The target is a NUDIX hydrolase from Pseudarthrobacter.

Target sequence: MFSTIVDGERQFMLVKRTTKNALWPGQMQLPGGAMEPGETPLEAAQRETMEELAIPELGGGTVVGEVVYSHPSGWKYTNYAVELEEVPEHRVDGHEIVRASWYTAEEVLSIAQSIQMVPELAENIPAILALFERQ

Starting minibinder: LPNFSEEERERAKKKAKEVLKKNGIKFEDLSEKYQIAAIRIMYALGEYLKRRGPRSPYFKKFFR

Modelled complex:
């Protein structure tokens, strides 16, 4: 999850899934995806954010924490909390995601509470946001 | 604000604590704002799943 000051207020980037996707169509999520064989979780995050948003090297940001999701089948993925010094330029891929936007913490929590967010992310989003407060 | 009974609030709080604990985060270490938000999110998810029924599409691979 990227975070920086936007218009004088700390904001967080969410991306909207295409409505053409059979899995969670039109729901909000974080940038990212599945790891490839031989990738670390950090390498997967760097590759996916470049592919989805054209943001190289996690926007030159600082990783301030992580939340690991563990699927009951034993599969895992890592949500990184990334603090940026400035708003990065971005370009959505238009195939998997159709929009990337900045939201305040209150707006992110409202999106989760209204079930406009992928459910497993929604249950973890307070934990992810809290990583930015511990700094 | 969703209006929920004290029993519903306590169930949602218990679920929120379980999720945070799995992620190595103590619920009590969160600010009150995030504690309240965690409870509300878990309640909303529970209600969403009830309305979809026991056979609701629970996607095992949502994390792709």
């Amino acid at each position: 999850m990227f975070s920086t000051i936007v218009d004088g207020e700390r904001q967080f980037m969410l991306v909207k899934r295409t409505t053409k996707n059979a899995l969670w169509p039109g729901q909000m999520q974080l940038p990212g995806g599945a790891m490839e064989p031989g990738e670390t979780p950090l390498e997967a995050a760097q590759r996916e954010t470049m592919e989805e948003l054209a943001i190289p090297e996690l926007g030159g940001g600082t990783v301030v924490g992580e939340v690991v999701y563990s699927h009951p089948s034993g599969w895992k993925y890592t949500n990184y909390a990334v603090e940026l010094e400035e708003v990065p330029e971005h370009r959505v891929d238009g195939h998997e995601i159709v929009r990337a936007s900045w939201y305040t913490a209150e707006e992110v929590l409202s999106i989760a509470q209204s079930i406009q967010m992928v459910p497993e992310l929604a249950e973890n989003i307070p934990a992810i946001l809290a990583l930015f407060e511990r700094q | 604000l969703p209006n929920f009974s004290e029993e519903e609030r306590e169930r949602a709080k218990k679920k929120a604590k379980e999720v945070l604990k799995k992620n190595g985060i103590k619920f009590e270490d969160l600010s009150e704002k995030y504690q309240i938000a965690a409870i509300r999110i878990m309640y909303a998810l529970g209600e969403y799943l009830k309305r979809r029924g026991p056979r609701s599409p629970y996607f095992k691979k949502f994390f792709r």

All structures and binding changes here are computed from modelled interfaces, not measured.

The first round makes Y34F and P57I in the binder. Tyr34 lies against the target's Leu109, Leu129, Ala130 and Glu133, while Pro57 grazes its Trp24. It would seem that the pair leaves predicted affinity about where it was, so the starting design remains the reference. Phe34 keeps the same partners and Ile57 has none, suggesting that the ring matters more than the hydroxyl here.

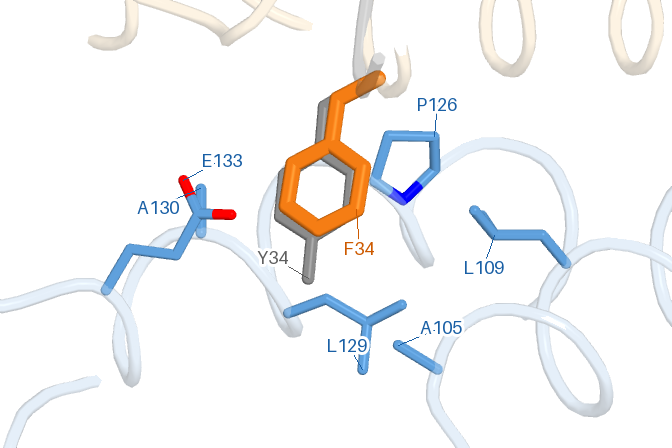
Y34F, with the old side chain gray, the new one orange, and target residues including Leu109, Leu129 and Glu133 blue. In every panel, a dashed line is a polar contact in that particular model; the text counts only contacts that most of the models share.

Next come S31A and F63I. Ser31 brushes the target's Glu133, and Phe63 rests on its Trp75 and Tyr77. The predicted binding verdict is neutral, and neither edit is kept. Ala31 has no steady partner and Ile63 only skims the surface, while the binder's Lys33 gains a salt bridge to Glu133. The Phe63 ring may be dispensable, or its loss offset.

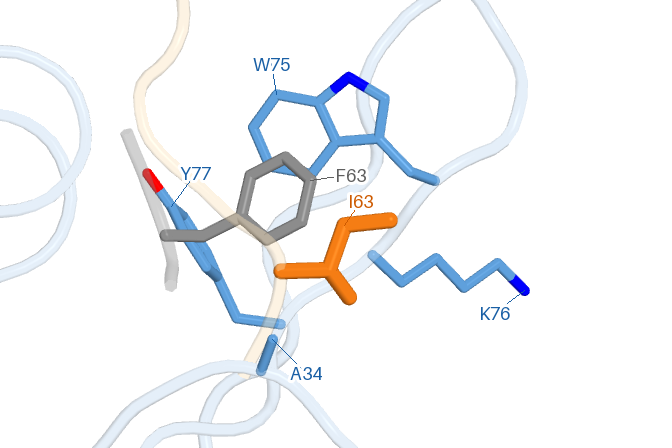
F63I near target Trp75 and Tyr77, with the old binder laid onto the new pose.

Round three combines N23Y and K33D. Asn23, in the first helix, touches the target's Val67 and hydrogen-bonds to its Asn124; Lys33 has no steady contact. Carrying both, the binder is predicted to bind better and becomes the reference. Tyr23 retains those partners, reaches Ala127 and Leu131, and hydrogen-bonds to the Val68 backbone. The pose shifts, and the binder's Tyr58 and Lys61 gain hydrogen bonds. Since Asp33 stays unengaged, tyrosine's blend of broad ring and polar tip is the likelier cause, though it is not tested alone.

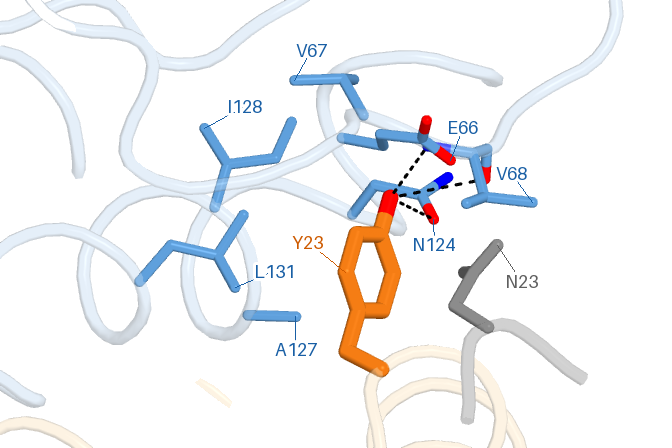
N23Y among target Val67, Val68, Asn124, Ala127 and Leu131.

I41V and L45D alter the second helix, where Ile41 meets the target's Ala112, Gln113, Ala122 and Pro126, and Leu45 its Ile115, Pro119, Ala122 and Glu123. My read is a probable large loss in predicted affinity. The model cannot place this variant reliably. Shrinking one hydrophobic residue and putting a carboxylate near Glu123 plausibly undermines the interface's core.

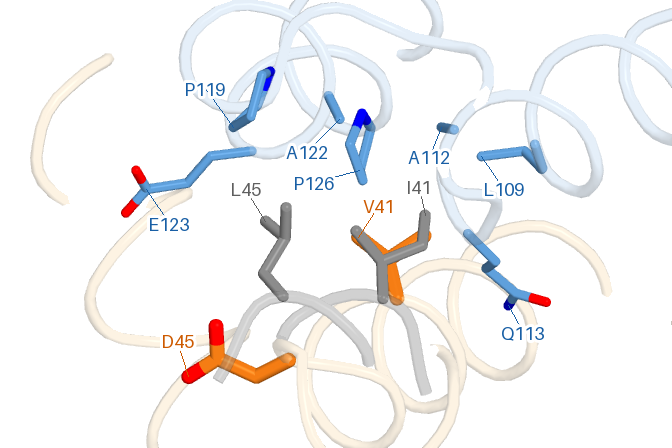
I41V and L45D with target Ala112, Pro119, Glu123 and Pro126.

Round five tries R9Y and Y58F. Arg9 has no steady partner; Tyr58, in the third helix, lies on the target's Pro119 and Glu120 and hydrogen-bonds to the Pro119 backbone and Glu123. The pair appears to leave predicted affinity lower. Tyr9 stays unengaged, Phe58 packs without hydrogen bonds, and the binder's Lys61 loses its bond to target Ser70. These polar losses may contribute, but the edits cannot be separated.

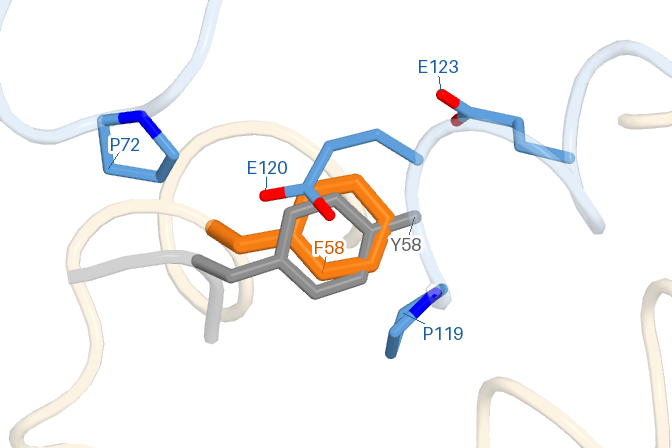
Y58F beside target Pro119, Glu120 and Glu123.

Y34F returns with Y58K and K61P. In this reference, Tyr34 hydrogen-bonds to the target's Glu133, Tyr58 covers its Pro119, and Lys61 bonds to its Ser70. The computed verdict is strongly unfavorable. The pose shifts: Phe34 still packs, but Lys58 disengages and Pro61 makes only glancing contacts. Y34F was tolerated earlier, so suspicion falls on the lost ring at 58 and the helix-breaking proline.

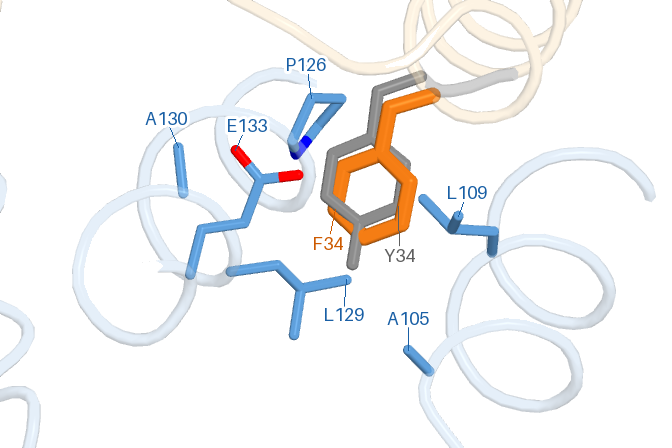
Y34F against target Ala105, Leu109, Leu129 and Glu133.

V19R and Y23Q replace Val19, which touches the target's Glu123 and Asn124, and its neighbor Tyr23, which spans Val67 to Leu131. Relative to the reference, the binder is greatly impaired in predicted binding. Arg19 forms a salt bridge to Glu123 and Gln23 keeps the Val68 bond, but the pose moves and contact with Asn124 disappears. A new ion pair apparently cannot repay those losses.

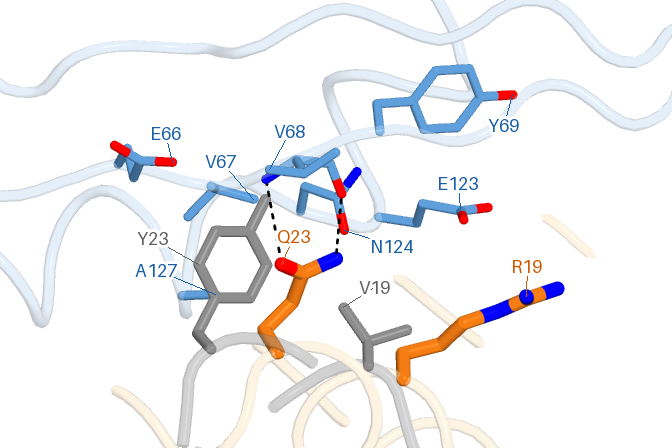
Y23Q and V19R near target Val67, Val68, Glu123 and Asn124.

Round eight pairs K15D with L30F. Lys15 forms a salt bridge with the target's Glu123, and Leu30, in a loop, grazes its Ala130. The likely result is a steep drop in computed affinity. Phe30 settles on Pro126 and Ala130, but Asp15 loses the bridge and the binder's Tyr23, Leu45 and Tyr58 each shed a contact. Charge reversal or added loop bulk could be responsible.

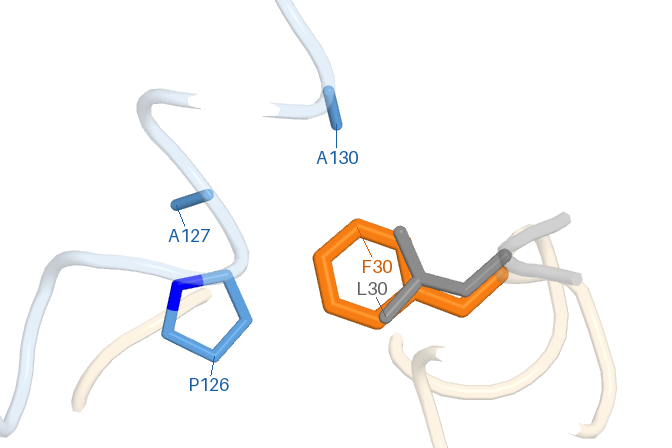
L30F by target Pro126, Ala127 and Ala130.

L30Y and L45I revisit Leu30, at the edge of the target's Ala130, and Leu45, over its Ile115 and Pro119. These edits seem to leave predicted affinity far lower. Tyr30 packs on Ala130, while Ile45 loses Pro119. Isoleucine's branching may fit poorly, or the loop may resist a ring; such modest contact changes hardly explain the drop.

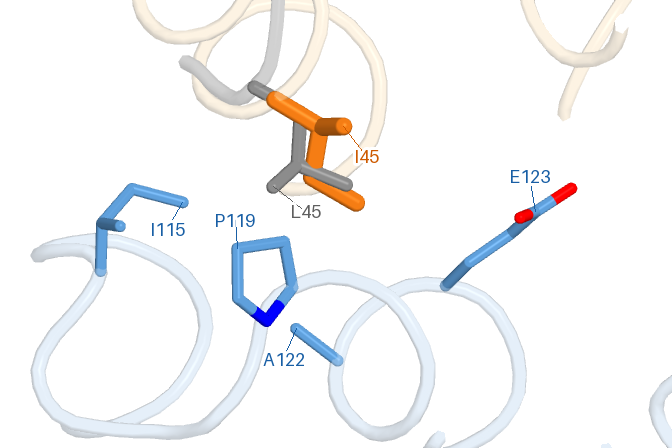
L45I with target Ile115, Pro119, Ala122 and Glu123.

Round ten makes L20S, Y23F and Y58W. Leu20 rests on the target's Ala127, while Tyr23 and Tyr58 hydrogen-bond to its Asn124 and Glu123, respectively. The modelled verdict is heavily unfavorable, with no trustworthy pose. Losing a hydrophobic contact and both hydroxyls may be too much at once.

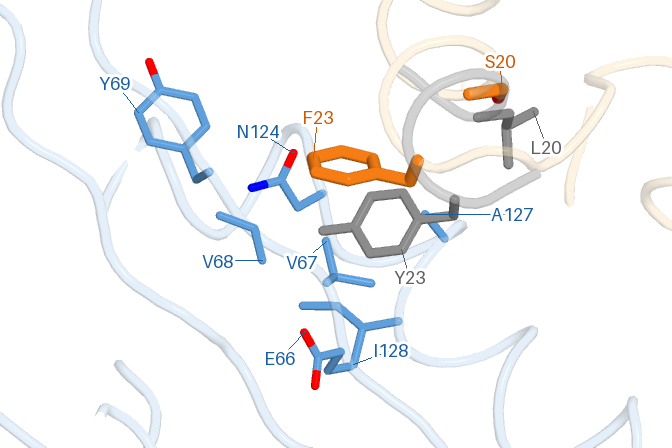
Y23F and L20S near target Val68, Asn124 and Ala127.

L30F reappears with A44L and Y48F. Leu30 skims the target's Ala130, Ala44 touches its Ile115, and Tyr48 lies on its Trp24 and Ile115. With these edits, predicted binding is much weaker than the reference's. No dependable pose emerges, so crowding at 30 or 44 is only a guess.

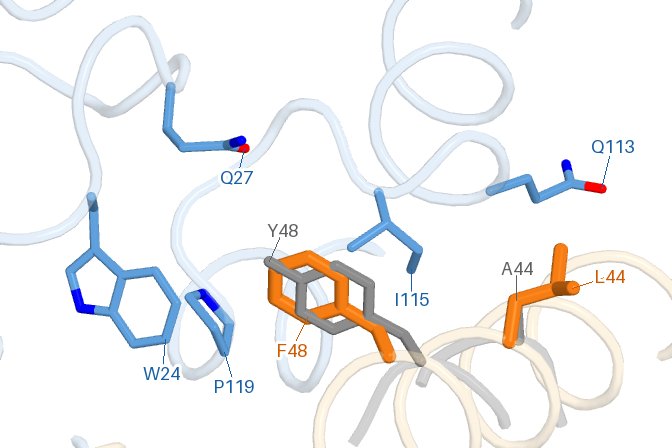
Y48F and A44L near target Trp24, Gln113 and Ile115.

A38E, R40F and Y48R change second-helix residues that touch the target's Pro126, Gln113 and Ile115, respectively. I read this as a probable major loss in predicted affinity. The pose is uncertain, but charges at 38 and 48 would face largely nonpolar surfaces, poor compensation for shedding water.

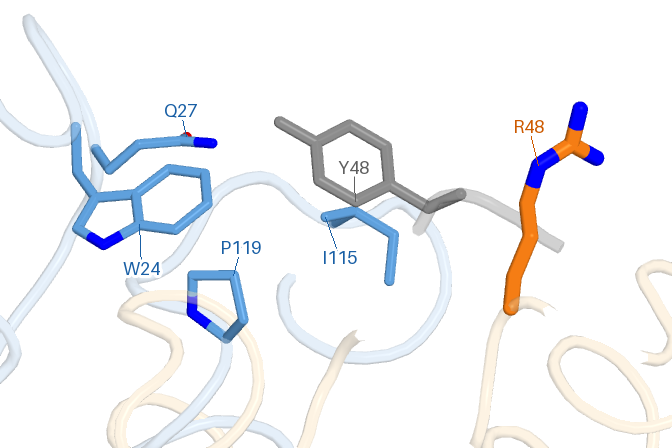
Y48R near target Trp24 and Ile115, with the variant laid onto the earlier design's pose.

Y23E, Y48V and Y58R remove the tyrosines covering the target's Val67, Ile115 and Pro119, respectively. It would seem that predicted affinity ends up much lower. The model finds no convincing placement, perhaps because these replacements cannot reproduce the rings' broad packing.

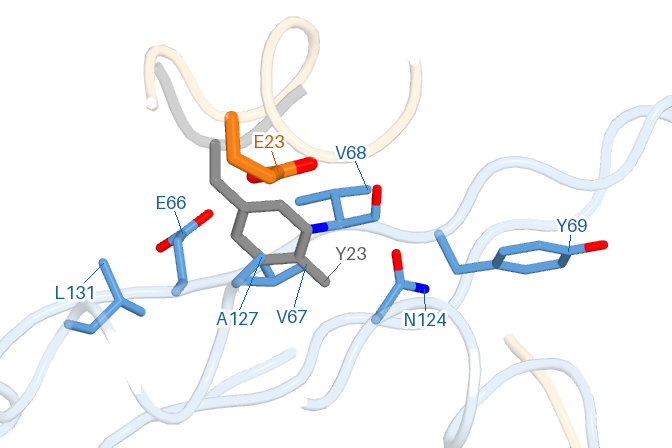
Y23E by target Val67, Val68, Asn124 and Ala127.

Round fourteen tests Y23H and Y34Q. Tyr23 bonds to the target's Val68 and Asn124, and Tyr34 covers its Leu109 and Leu129. The computed verdict is sharply unfavorable, and the binder's position is unresolved. Smaller, more polar side chains probably serve these hydrophobic patches poorly.

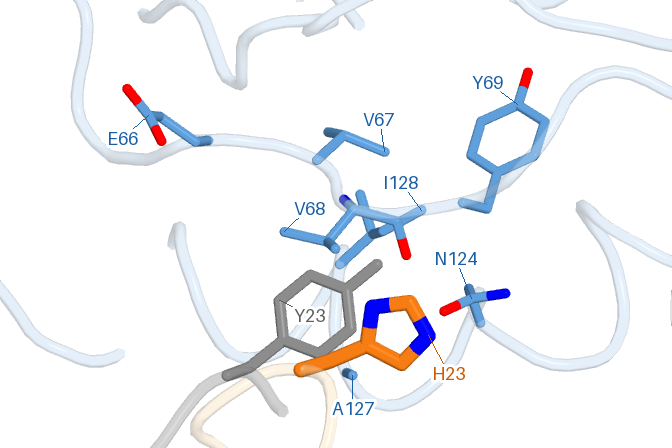
Y23H near target Val67 and Asn124, with the variant laid onto the earlier design's pose.

V19I, Y23K and Y48F follow. Val19 and Tyr23 both touch the target's Asn124, and Tyr48 meets its Trp24 and Ile115. Carrying all three, the binder is badly impaired in predicted binding. Phe48 preserves its contacts, but Ile19 loses Asn124 and Lys23 holds only Val67 and Val68. Lysine's failure to span strand and helix is a plausible cause.

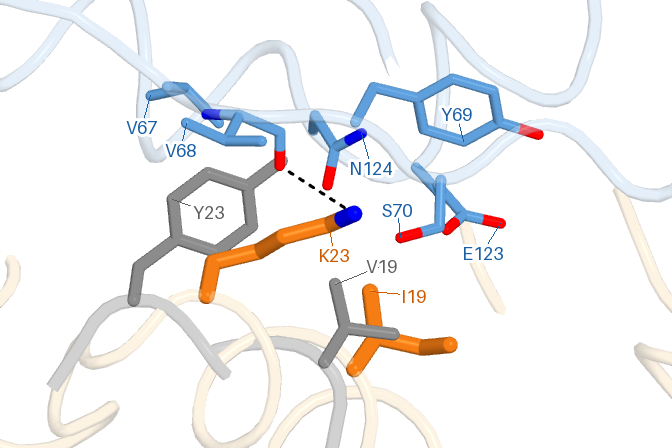
Y23K and V19I near target Val67, Val68 and Asn124, with the old binder laid onto the new pose.

Round sixteen combines A37G, Y58F and K61R. Ala37 touches the target's Leu109, Tyr58 bonds to its Pro119 and Glu123, and Lys61 to its Ser70. My read is a probable gain in predicted affinity, and this becomes the reference. Gly37 only grazes Leu109, which the binder's Ile41 now reaches. Phe58 keeps packing, and Arg61 forms a salt bridge with Glu123. Y58F fared worse alongside R9Y, so arginine may be replacing the hydroxyl's polar role, though no edit is isolated.

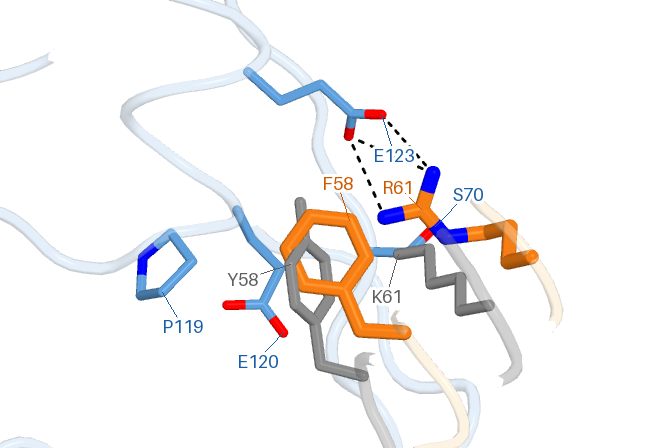
Y58F and K61R with target Ser70, Pro119, Glu120 and Glu123.

L20A and Y23F alter Leu20, on the target's Ala127, and Tyr23, whose hydrogen bonds reach its Val68, Asn124 and Arg134. The pair appears to leave predicted affinity far lower. Ala20 loses contact, and Phe23 packs widely but forms no hydrogen bonds. A ring alone may be insufficient, although the shortened residue 20 could equally be responsible.

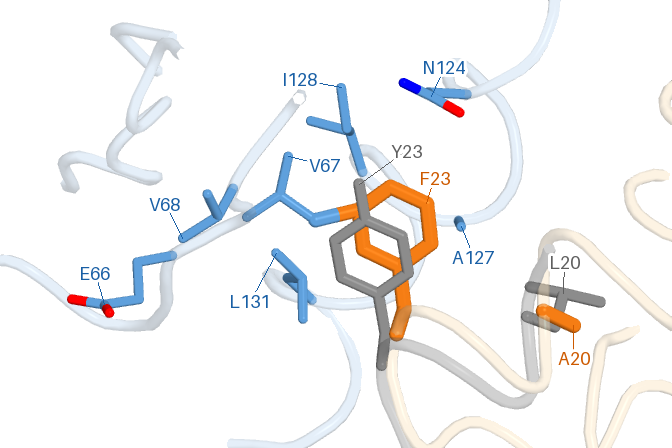
Y23F and L20A among target Val67, Asn124, Ala127 and Ile128.

L20V and F62A trim Leu20, against the target's Ala127, and Phe62, which brushes its Glu123. The predicted verdict is strongly unfavorable. Val20 reaches Pro126 and Ala127 and Ala62 grazes Trp75, but the pose shifts and the binder's Tyr23 loses its Asn124 bond. The larger side chains may help hold the helices in position.

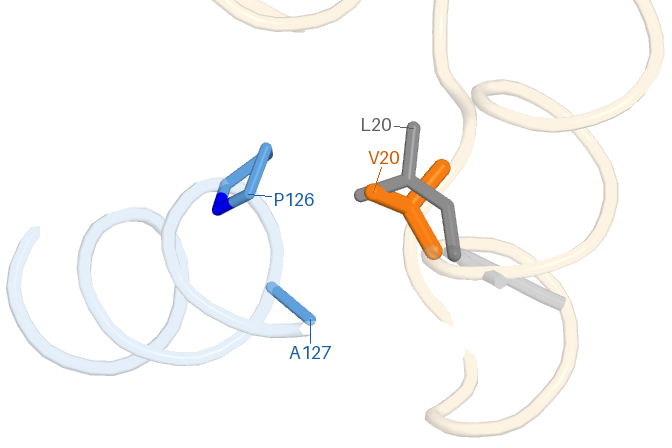
L20V beside target Pro126 and Ala127.

F4M and R11F replace Phe4, in the opening loop, and Arg11, in the first helix; neither steadily touches the target. Carrying them, the binder improves on the reference in predicted binding, and both are kept. The new residues also stay unengaged, and the binder's Lys15 loses its bridge to target Glu123. The contacts do not explain this gain.

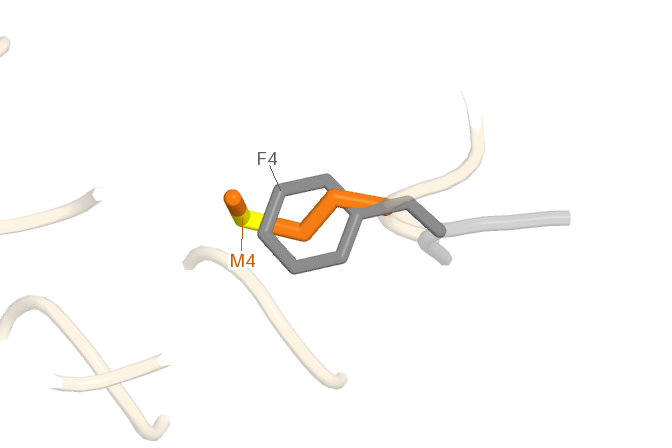
F4M, with no target residue close enough to be drawn.

This design is the best overall. It carries F4M, R11F, N23Y, K33D, A37G, Y58F and K61R, has a confidently modelled interface, and is predicted to bind far better than the start.

Final sequence: LPNMSEEEREFAKKKAKEVLKKYGIKFEDLSEDYQIGAIRIMYALGEYLKRRGPRSPFFKRFFR

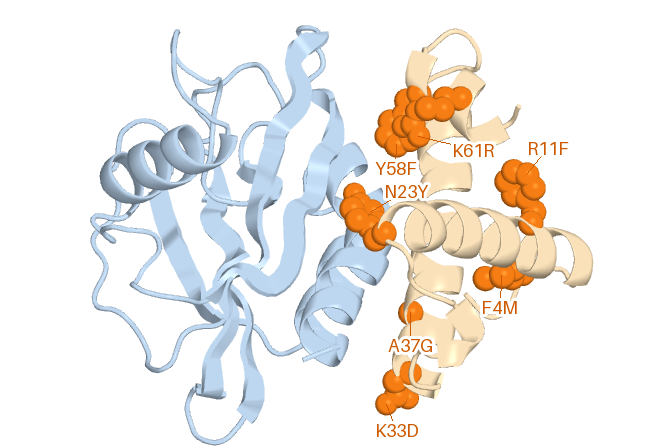
The final complex, with the target pale blue, the binder pale orange, and side chains that differ from the start as orange spheres.

For this target, the predictions favor a hydrophobic second helix, with the binder's Ile41, Leu45 and Tyr48 covering the target's Ala112, Ile115, Pro119 and Pro126, flanked by small residues at 38 and 44. They favor an aromatic ring at binder position 34 against target Leu109 and Leu129. In the first helix, they favor Leu20 on target Ala127, and Tyr23 packing on target Val67 while hydrogen-bonding to Asn124. In the third, they favor the binder's Phe58 over target Pro119, with Arg61 paired to target Glu123.

The predictions disfavor replacing Tyr23, shortening Leu20, placing rings at binder position 30, and putting charges against the nonpolar patches. Every round changes several residues, so these preferences rest on combinations of edits.